Interviewer: What is the target, and where is the site?

Designer: It is an ArsR family transcriptional regulator. The site spans its N-terminal helix, a nearby loop and its C-terminal tail. Every structure and binding outcome here is computed, not measured.

Interviewer: The target reads: MSIQAILDSQQRLVILRSLLDIGGAANESILNDCLDQLGTGRVTRDRVKTLLAWLEEQGLVRIERLAQVQVAHLTGRGQDVAEGRATVPGIKKPRAED

The starting nanobody reads: QVQLVESGGGPVEAGGSLRLSCAASGRTSSLFLMAWFRQAPGKEREFLSVLMWSGGIPSIADSVKGRFTMSRDPAKITVYLQMNGLKPEDTAVYYCAALLKDDIGLNPDNPDNLDWGQGTQVTVSS

Structure prediction before any mutation:
């Protein structure tokens, strides 16, 4: 078990939950604020982009790229993972009971 | 830099419980995560648990899951390791570690990137 893998899995879940709570879409700055508020701490802009790229590769978000800004859009699969109806390796489960 | 001081170690009988504390001082406004490790004689340092300082749910290593839990007290800037059902193989020096927000880009699995406490000895007798 590695600290980086744990951090990745937690931050990935926070991004999906934040997108769900916001209404389905947010840019990196808003997502970084969410990471800070939800207890994983503020990270670099490049770190947020790396987290989003991984989630896009899994089909859990879609990334709209506008010049120097990325806007993440939650997919239906991403919503299922955020709400615990689906499980993806590398993302922490949304409920502490397991 | 942050200063970390572990306490609460000592001798304990098998089956017993201990609560370790790690108090942080110095640049504590910059705390990003805190972790517990242990090192038994002749063995490599073993990861036990980690939490994000801003209130994240702790993660516990499989080897101690169900027996050890981690928590924090933000007012005292302290993390705890609650150890139940202790076994002689839990005998080790227990270390607290921290990563600061300034160091987020560094690999936290490299021990050189963490700030370390001095350790507290736990000795479990059979």
């Amino acid at each position: 078990m590695s600290i980086q893998a744990i951090l990745d899995s937690q931050q990935r879940l926070v991004i999906l939950r934040s997108l769900l709570d916001i209404g389905g879409a947010a840019n990196e700055s808003i997502l970084n604020d969410c990471l800070d508020q939800l207890g994983t701490g503020r990270v670099t802009r490049d770190r947020v982009k790396t987290l989003l790229a991984w989630l896009e590769e899994q089909g859990l978000v879609r990334i709209e790229r506008l010049a120097q800004v990325q806007v993440a859009h939650l997919t239906g699969r991403g919503q299922d993972v955020a709400e615990g109806r689906a499980t993806v390796p590398g993302i922490k489960k949304p409920r502490a009971e397991d | 830099q942050v200063q970390l001081v572990e306490s609460g170690g000592g001798p304990v009988e098998a089956g017993g419980s201990l609560r370790l504390s790690c108090a942080a001082s110095g640049r504590t406004s910059s705390l990003f995560l805190m972790a517990w490790f242990r090192q038994a004689p002749g063995k490599e340092r073993e990861f036990l648990s980690v939490l994000m300082w801003s209130g994240g749910i702790p993660s516990i290593a499989d080897s101690v899951k169900g027996r050890f839990t981690m928590s924090r007290d933000p007012a005292k800037i302290t993390v705890y390791l609650q150890m139940n059902g202790l076994k002689p193989e839990d005998t080790a020096v227990y270390y607290c570690a921290a990563l600061l927000k300034d160091d987020i880009g560094l690999n936290p699995d490299n021990p050189d990137n963490l700030d370390w406490g001095q350790g507290t000895q736990v000795t479990v007798s059979s």

Numbering is sequential along each chain. In the binder, CDR1's Phe32 rests on target Leu7 and Gly41, while CDR3's Asp109 touches Ser2 and hydrogen-bonds to the Ile3 and Gln4 backbone. Does Phe32Ser/Asp109Ile help, hurt or do neither?

Designer: It hurts predicted binding badly, leaving no reliable pose. Isoleucine's side chain cannot form those bonds, though either mutation could be responsible.

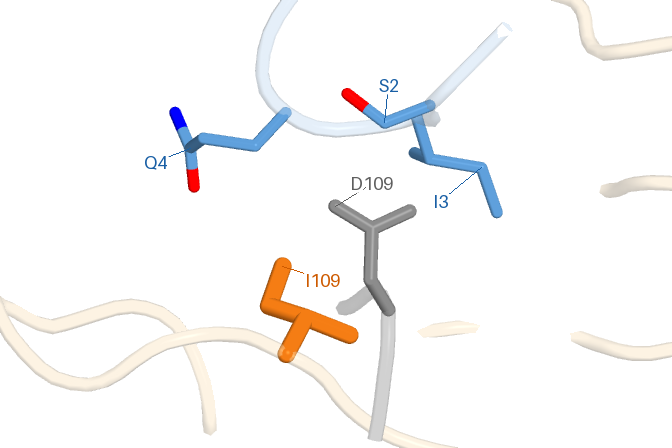
Asp109Ile overlaid on the parent's pose near target Ser2, Ile3 and Gln4, with the old side chain gray, the new orange and the target blue. The close-ups each come from a single predicted structure, whose polar contacts are dashed; only those that persist from model to model count as bonds in the text.

Interviewer: CDR1's Ala35 grazes target Ile3. Should Ala35Ser bind worse than the parent, our best design so far?

Designer: No, it is predicted to bind similarly. Serine also just grazes Ile3, so its hydroxyl apparently adds little.

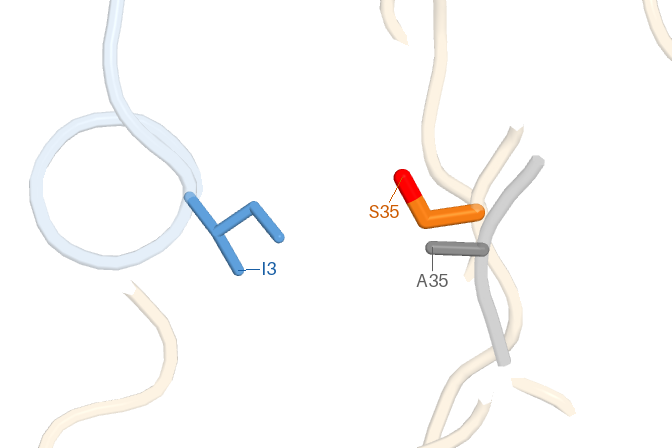
Ala35Ser beside target Ile3.

Interviewer: CDR2's Ser59 touches target Ile6 and hydrogen-bonds to Gln10. Will Ser59Asp engage more strongly?

Designer: About as strongly, by prediction, so the parent stays. Aspartate keeps Ile6 and forms a salt bridge with target Lys92, perhaps an even trade for the hydrogen bond.

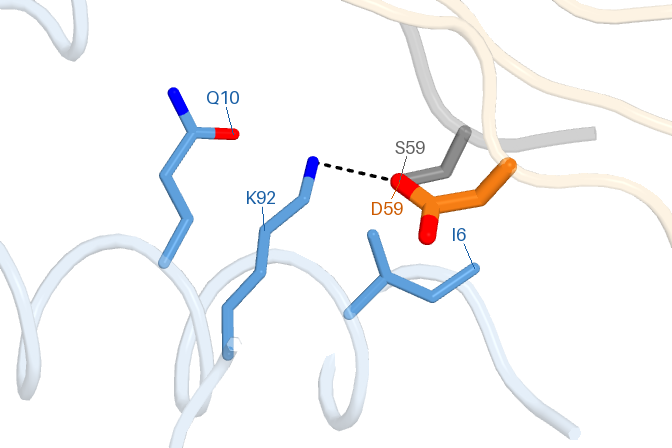
Ser59Asp with target Ile6, Gln10 and Lys92.

Interviewer: Nearby, binder Gly56 bonds to target Gly39, backbone to backbone. Does Gly56Lys/Ser59Ile outperform the parent?

Designer: It is predicted to underperform, with no dependable pose. Losing glycine's flexibility or serine's bond to Gln10 might explain that.

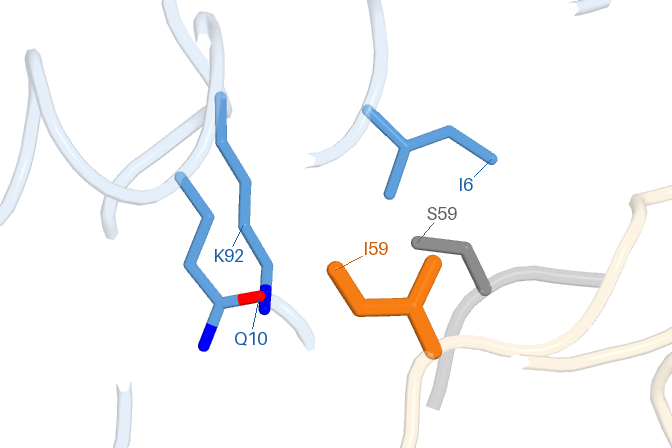
Ser59Ile with target Ile6, Gln10 and Lys92.

Interviewer: Asp109Asn alters the residue holding the target's Ile3 and Gln4 backbone. Gain or loss?

Designer: A large predicted loss, and the pose becomes uncertain. Asparagine is similar in size but neutral, suggesting that the exposed backbone amides at the helix's start favor a negative charge.

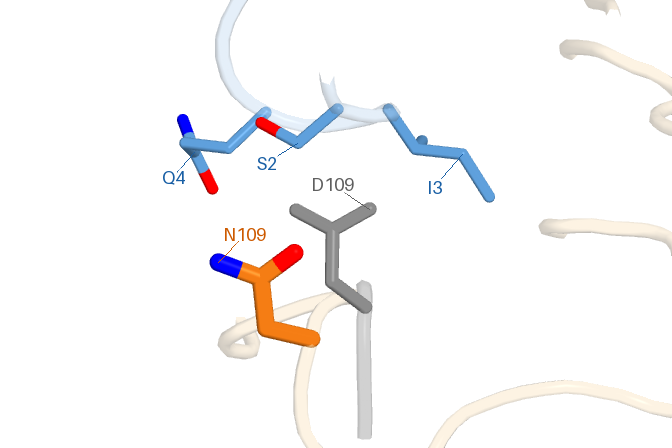
Asp109Asn with target Ser2, Ile3 and Gln4.

Interviewer: How do you rate Phe32Val, which removes the ring lying against target Leu7 and Gly41?

Designer: Neutral in prediction, so it isn't kept. Valine only brushes Leu7 and Gly39, and the binder shifts. Its Leu33 gains target Ile3 and its Ile104 gains Leu7, possibly offsetting losses such as Phe47's contact with target Ile6.

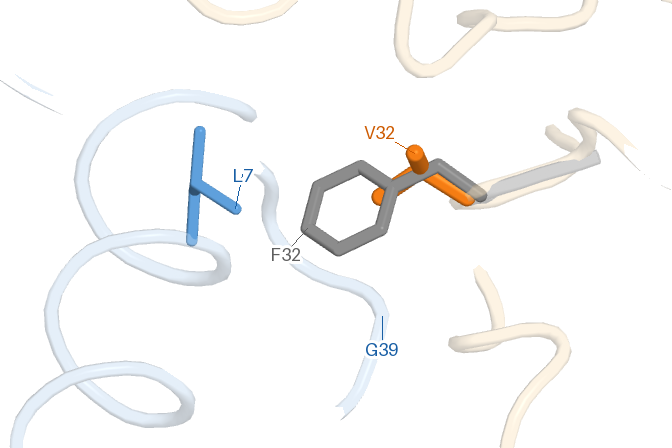
Phe32Val near target Leu7 and Gly39, with the parent overlaid on the new pose.

Interviewer: CDR2's Gly55 skims target Gly39, and CDR3's Pro108 sits against Ile3 and Gln4. Should Gly55Arg/Pro108Arg bind worse?

Designer: Yes, the prediction is far worse, without a trustworthy pose. Either bulky, positive arginine might crowd the interface.

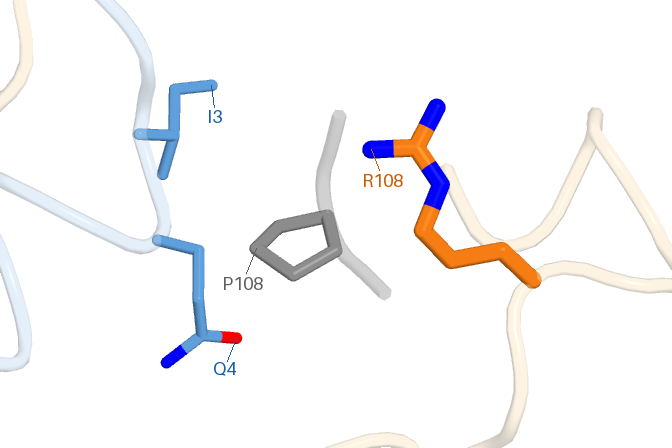
Pro108Arg overlaid on the parent's pose beside target Ile3 and Gln4.

Interviewer: In CDR2, Met52 contacts target Leu7 and Thr40, Gly55 skims Gly39, and Ile57's backbone bonds to Gln10 and Lys92. Will Met52Phe/Gly55Asn/Ile57Arg engage more strongly?

Designer: No, expect about the same strength. Phenylalanine covers target Ile6, Leu7 and Gln10, and asparagine bonds to Gly39's backbone. Arginine lies beside target Arg95, however, where repulsion may cancel any benefit. The parent stays.

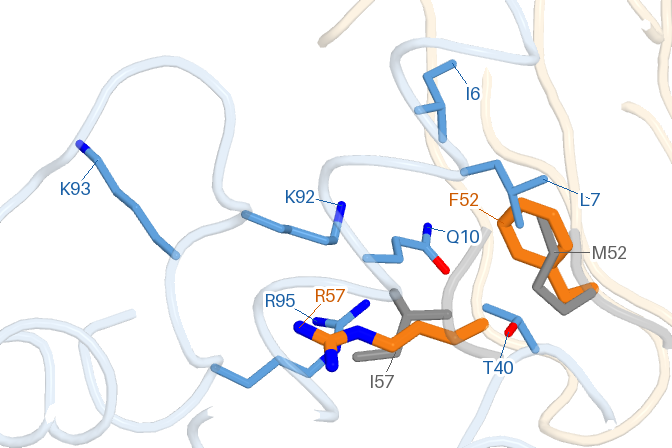
Met52Phe/Ile57Arg with target Ile6, Leu7, Gln10 and Arg95.

Interviewer: Pro108Ile/Asp109Trp replaces both CDR3 residues on target Ile3 and Gln4. Does it beat the parent?

Designer: It falls far short in prediction, with no convincing pose. Losing aspartate again is a plausible cause, and the added bulk may contribute.

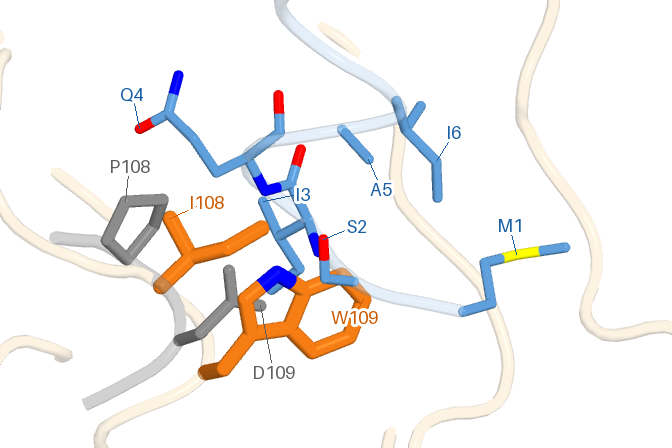
Pro108Ile/Asp109Trp overlaid on the parent's pose along target Met1 through Ile6.

Interviewer: Binder Met52 lies on target Leu7 and Thr40, and Ser54 on Gly39. Is Met52Asp/Ser54Ala a gain or a loss?

Designer: A large computed loss, with the pose unresolved. Burying a charge against leucine is probably costly, although the alanine's effect isn't separated.

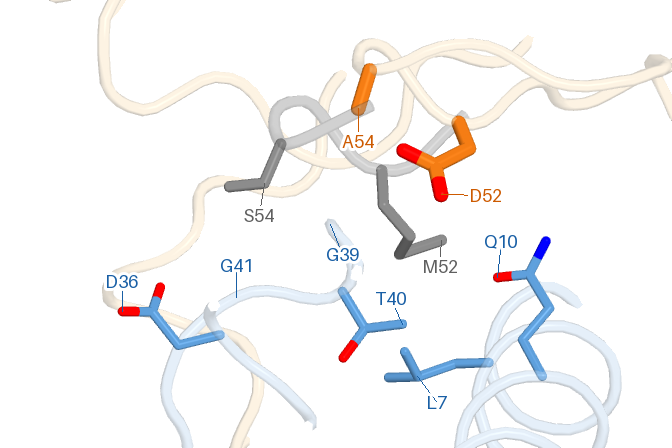
Met52Asp/Ser54Ala with target Leu7, Gly39 and Thr40.

Interviewer: Binder Phe32 meets target Leu7 and Gly41, Ser59 meets Ile6 and Gln10, and Pro108 meets Ile3 and Gln4. How does Phe32Val/Ser59Asp/Pro108Ala rate?

Designer: It helps predicted binding and becomes the parent. In a shifted pose, valine touches target Thr40 and aspartate pairs with Lys92. Alanine keeps proline's contacts and adds a backbone hydrogen bond to Gln4, plausibly through the amide hydrogen proline lacks. The first two mutations are neutral alone, but the gain could come from alanine or from the combination.

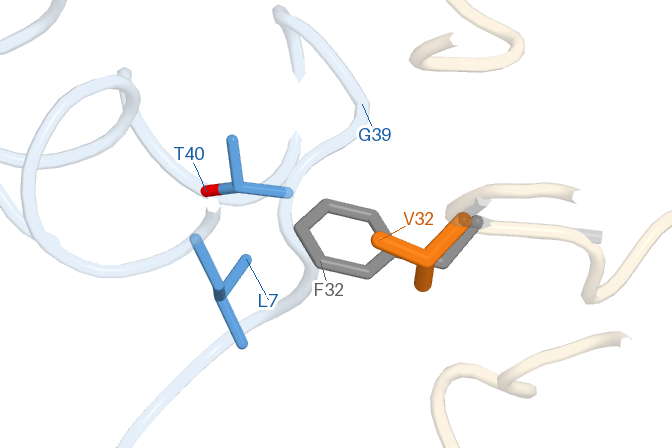
Phe32Val near target Leu7, Gly39 and Thr40, with the earlier binder overlaid on the new pose.

Interviewer: Now binder Gly55 has no stable contact, Gly56 brushes target Arg95, and CDR3's Ile104 rests on Leu7, Thr40 and Val43. Should Gly55Trp/Gly56Arg/Ile104Val bind worse?

Designer: No, it is modelled as comparable, and isn't kept. Tryptophan skims the target's tail, arginine finds no lasting partner, and valine touches lightly. The large side chains seem to add little.

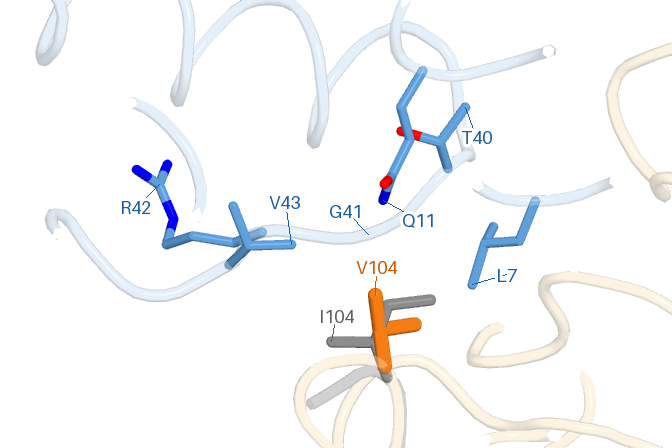
Ile104Val with target Leu7, Gln11 and Thr40 through Val43.

Interviewer: Will Ile104Val alone, shortening that side chain against Leu7, Thr40 and Val43, strengthen engagement?

Designer: Yes, predicted binding improves, and this becomes the parent. Valine settles on target Thr40 and Gly41, while binder Ile57 gains Ala96. The smaller residue may fit the loop better, a benefit the two glycine replacements apparently mask.

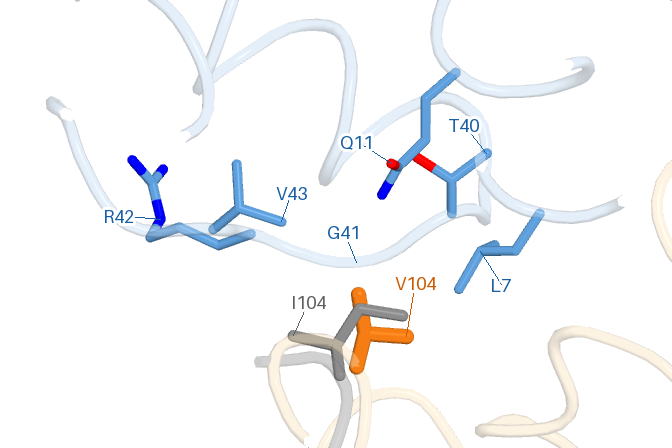
Ile104Val beside target Leu7, Thr40, Gly41 and Val43.

Interviewer: CDR3's Gly105 has no consistent contact, and Leu106 grazes target Gln4. Does Gly105Asn/Leu106Lys outperform the parent?

Designer: Yes, by a wide predicted margin, and both are carried forward. Asparagine hydrogen-bonds to the backbone of target Arg42 and Thr44 and lies against Val43 and Thr44. Lysine only grazes Gln4, while binder Val104 gains Leu7. The contacts point to asparagine's amide gripping the loop, but neither mutation is isolated.

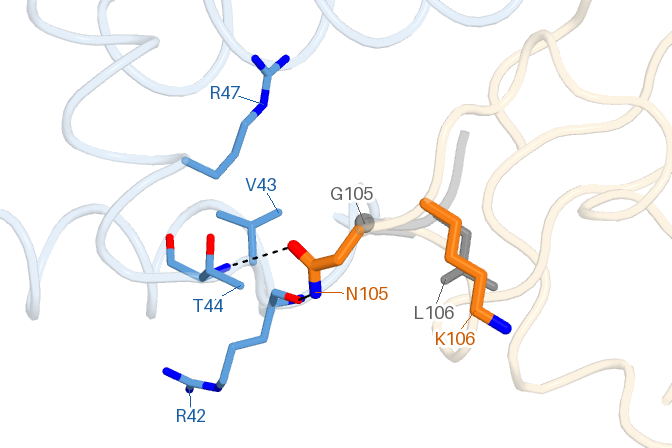
Gly105Asn/Leu106Lys with target Arg42, Val43, Thr44 and Arg47.

Interviewer: Binder Ala108 touches target Ile3 and bonds to Gln4, and Asp109 bonds to Ser2 and the Ile3 and Gln4 backbone. Is Ala108Tyr/Asp109Leu a gain or a loss?

Designer: A large predicted loss. Tyrosine reaches Gln4 and Leu7, but leucine makes no sustained contact. Those hydrogen bonds all disappear, which likely outweighs the new packing.

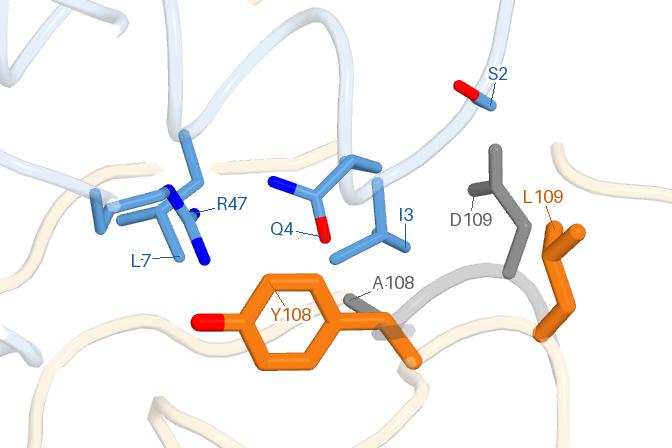
Ala108Tyr/Asp109Leu with target Ser2, Ile3, Gln4 and Leu7.

Interviewer: Binder Ser54 now bonds to target Leu38's backbone, and Val104 touches Leu7 and Gly41. Does Ser54Val/Val104Ile help or hurt?

Designer: It hurts predicted binding. Val54 touches Gly39 but lacks the bonding hydroxyl. Ile104 meets Leu7, Thr40 and Val43, while binder Asn105 loses its bond to Arg42. Either mutation could loosen the hold on this loop.

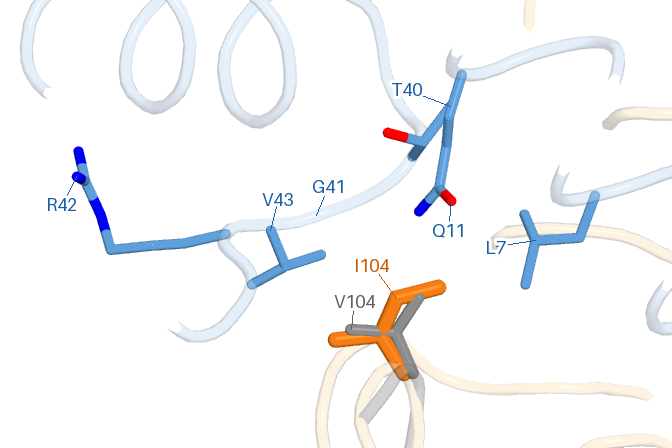
Val104Ile with target Leu7, Gln11 and Thr40 through Val43.

Interviewer: Which design is best overall?

Designer: Phe32Val/Ser59Asp/Ile104Val/Gly105Asn/Leu106Lys/Pro108Ala, which has a confidently modelled interface and far better predicted binding than the start. It reads: QVQLVESGGGPVEAGGSLRLSCAASGRTSSLVLMAWFRQAPGKEREFLSVLMWSGGIPDIADSVKGRFTMSRDPAKITVYLQMNGLKPEDTAVYYCAALLKDDVNKNADNPDNLDWGQGTQVTVSS

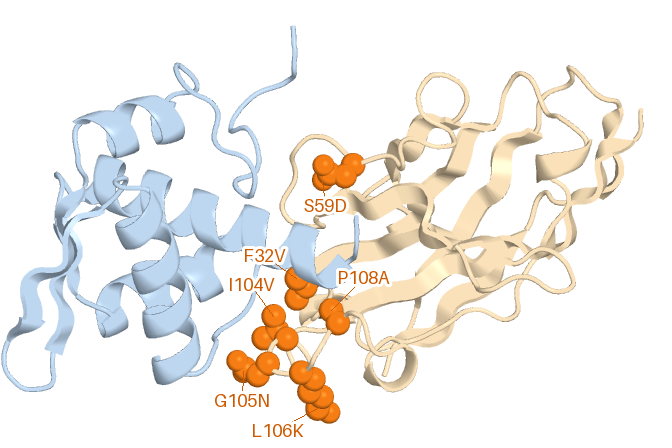
The final complex, target pale blue and binder pale orange, with mutated side chains as orange spheres.

Interviewer: What does this target want from a binder?

Designer: The predictions most clearly favor Asp109 capping the target's first helix, with small Ala108 alongside. Against the target's loop they favor compact Val104 and hydrogen-bonding Asn105 and Ser54. The binder's hydrophobic Leu33, Val50 and framework Phe37 and Phe47 surround target Ile3, while its Ile57 and Asp59 hold Lys92. Support for Ala108, Asn105 and Ser54 comes only from combined mutations.

They argue against replacing Asp109, even with asparagine. Less certainly, they disfavor bulk at binder position 108, a negative charge at 52 and losing the hydroxyl at 54.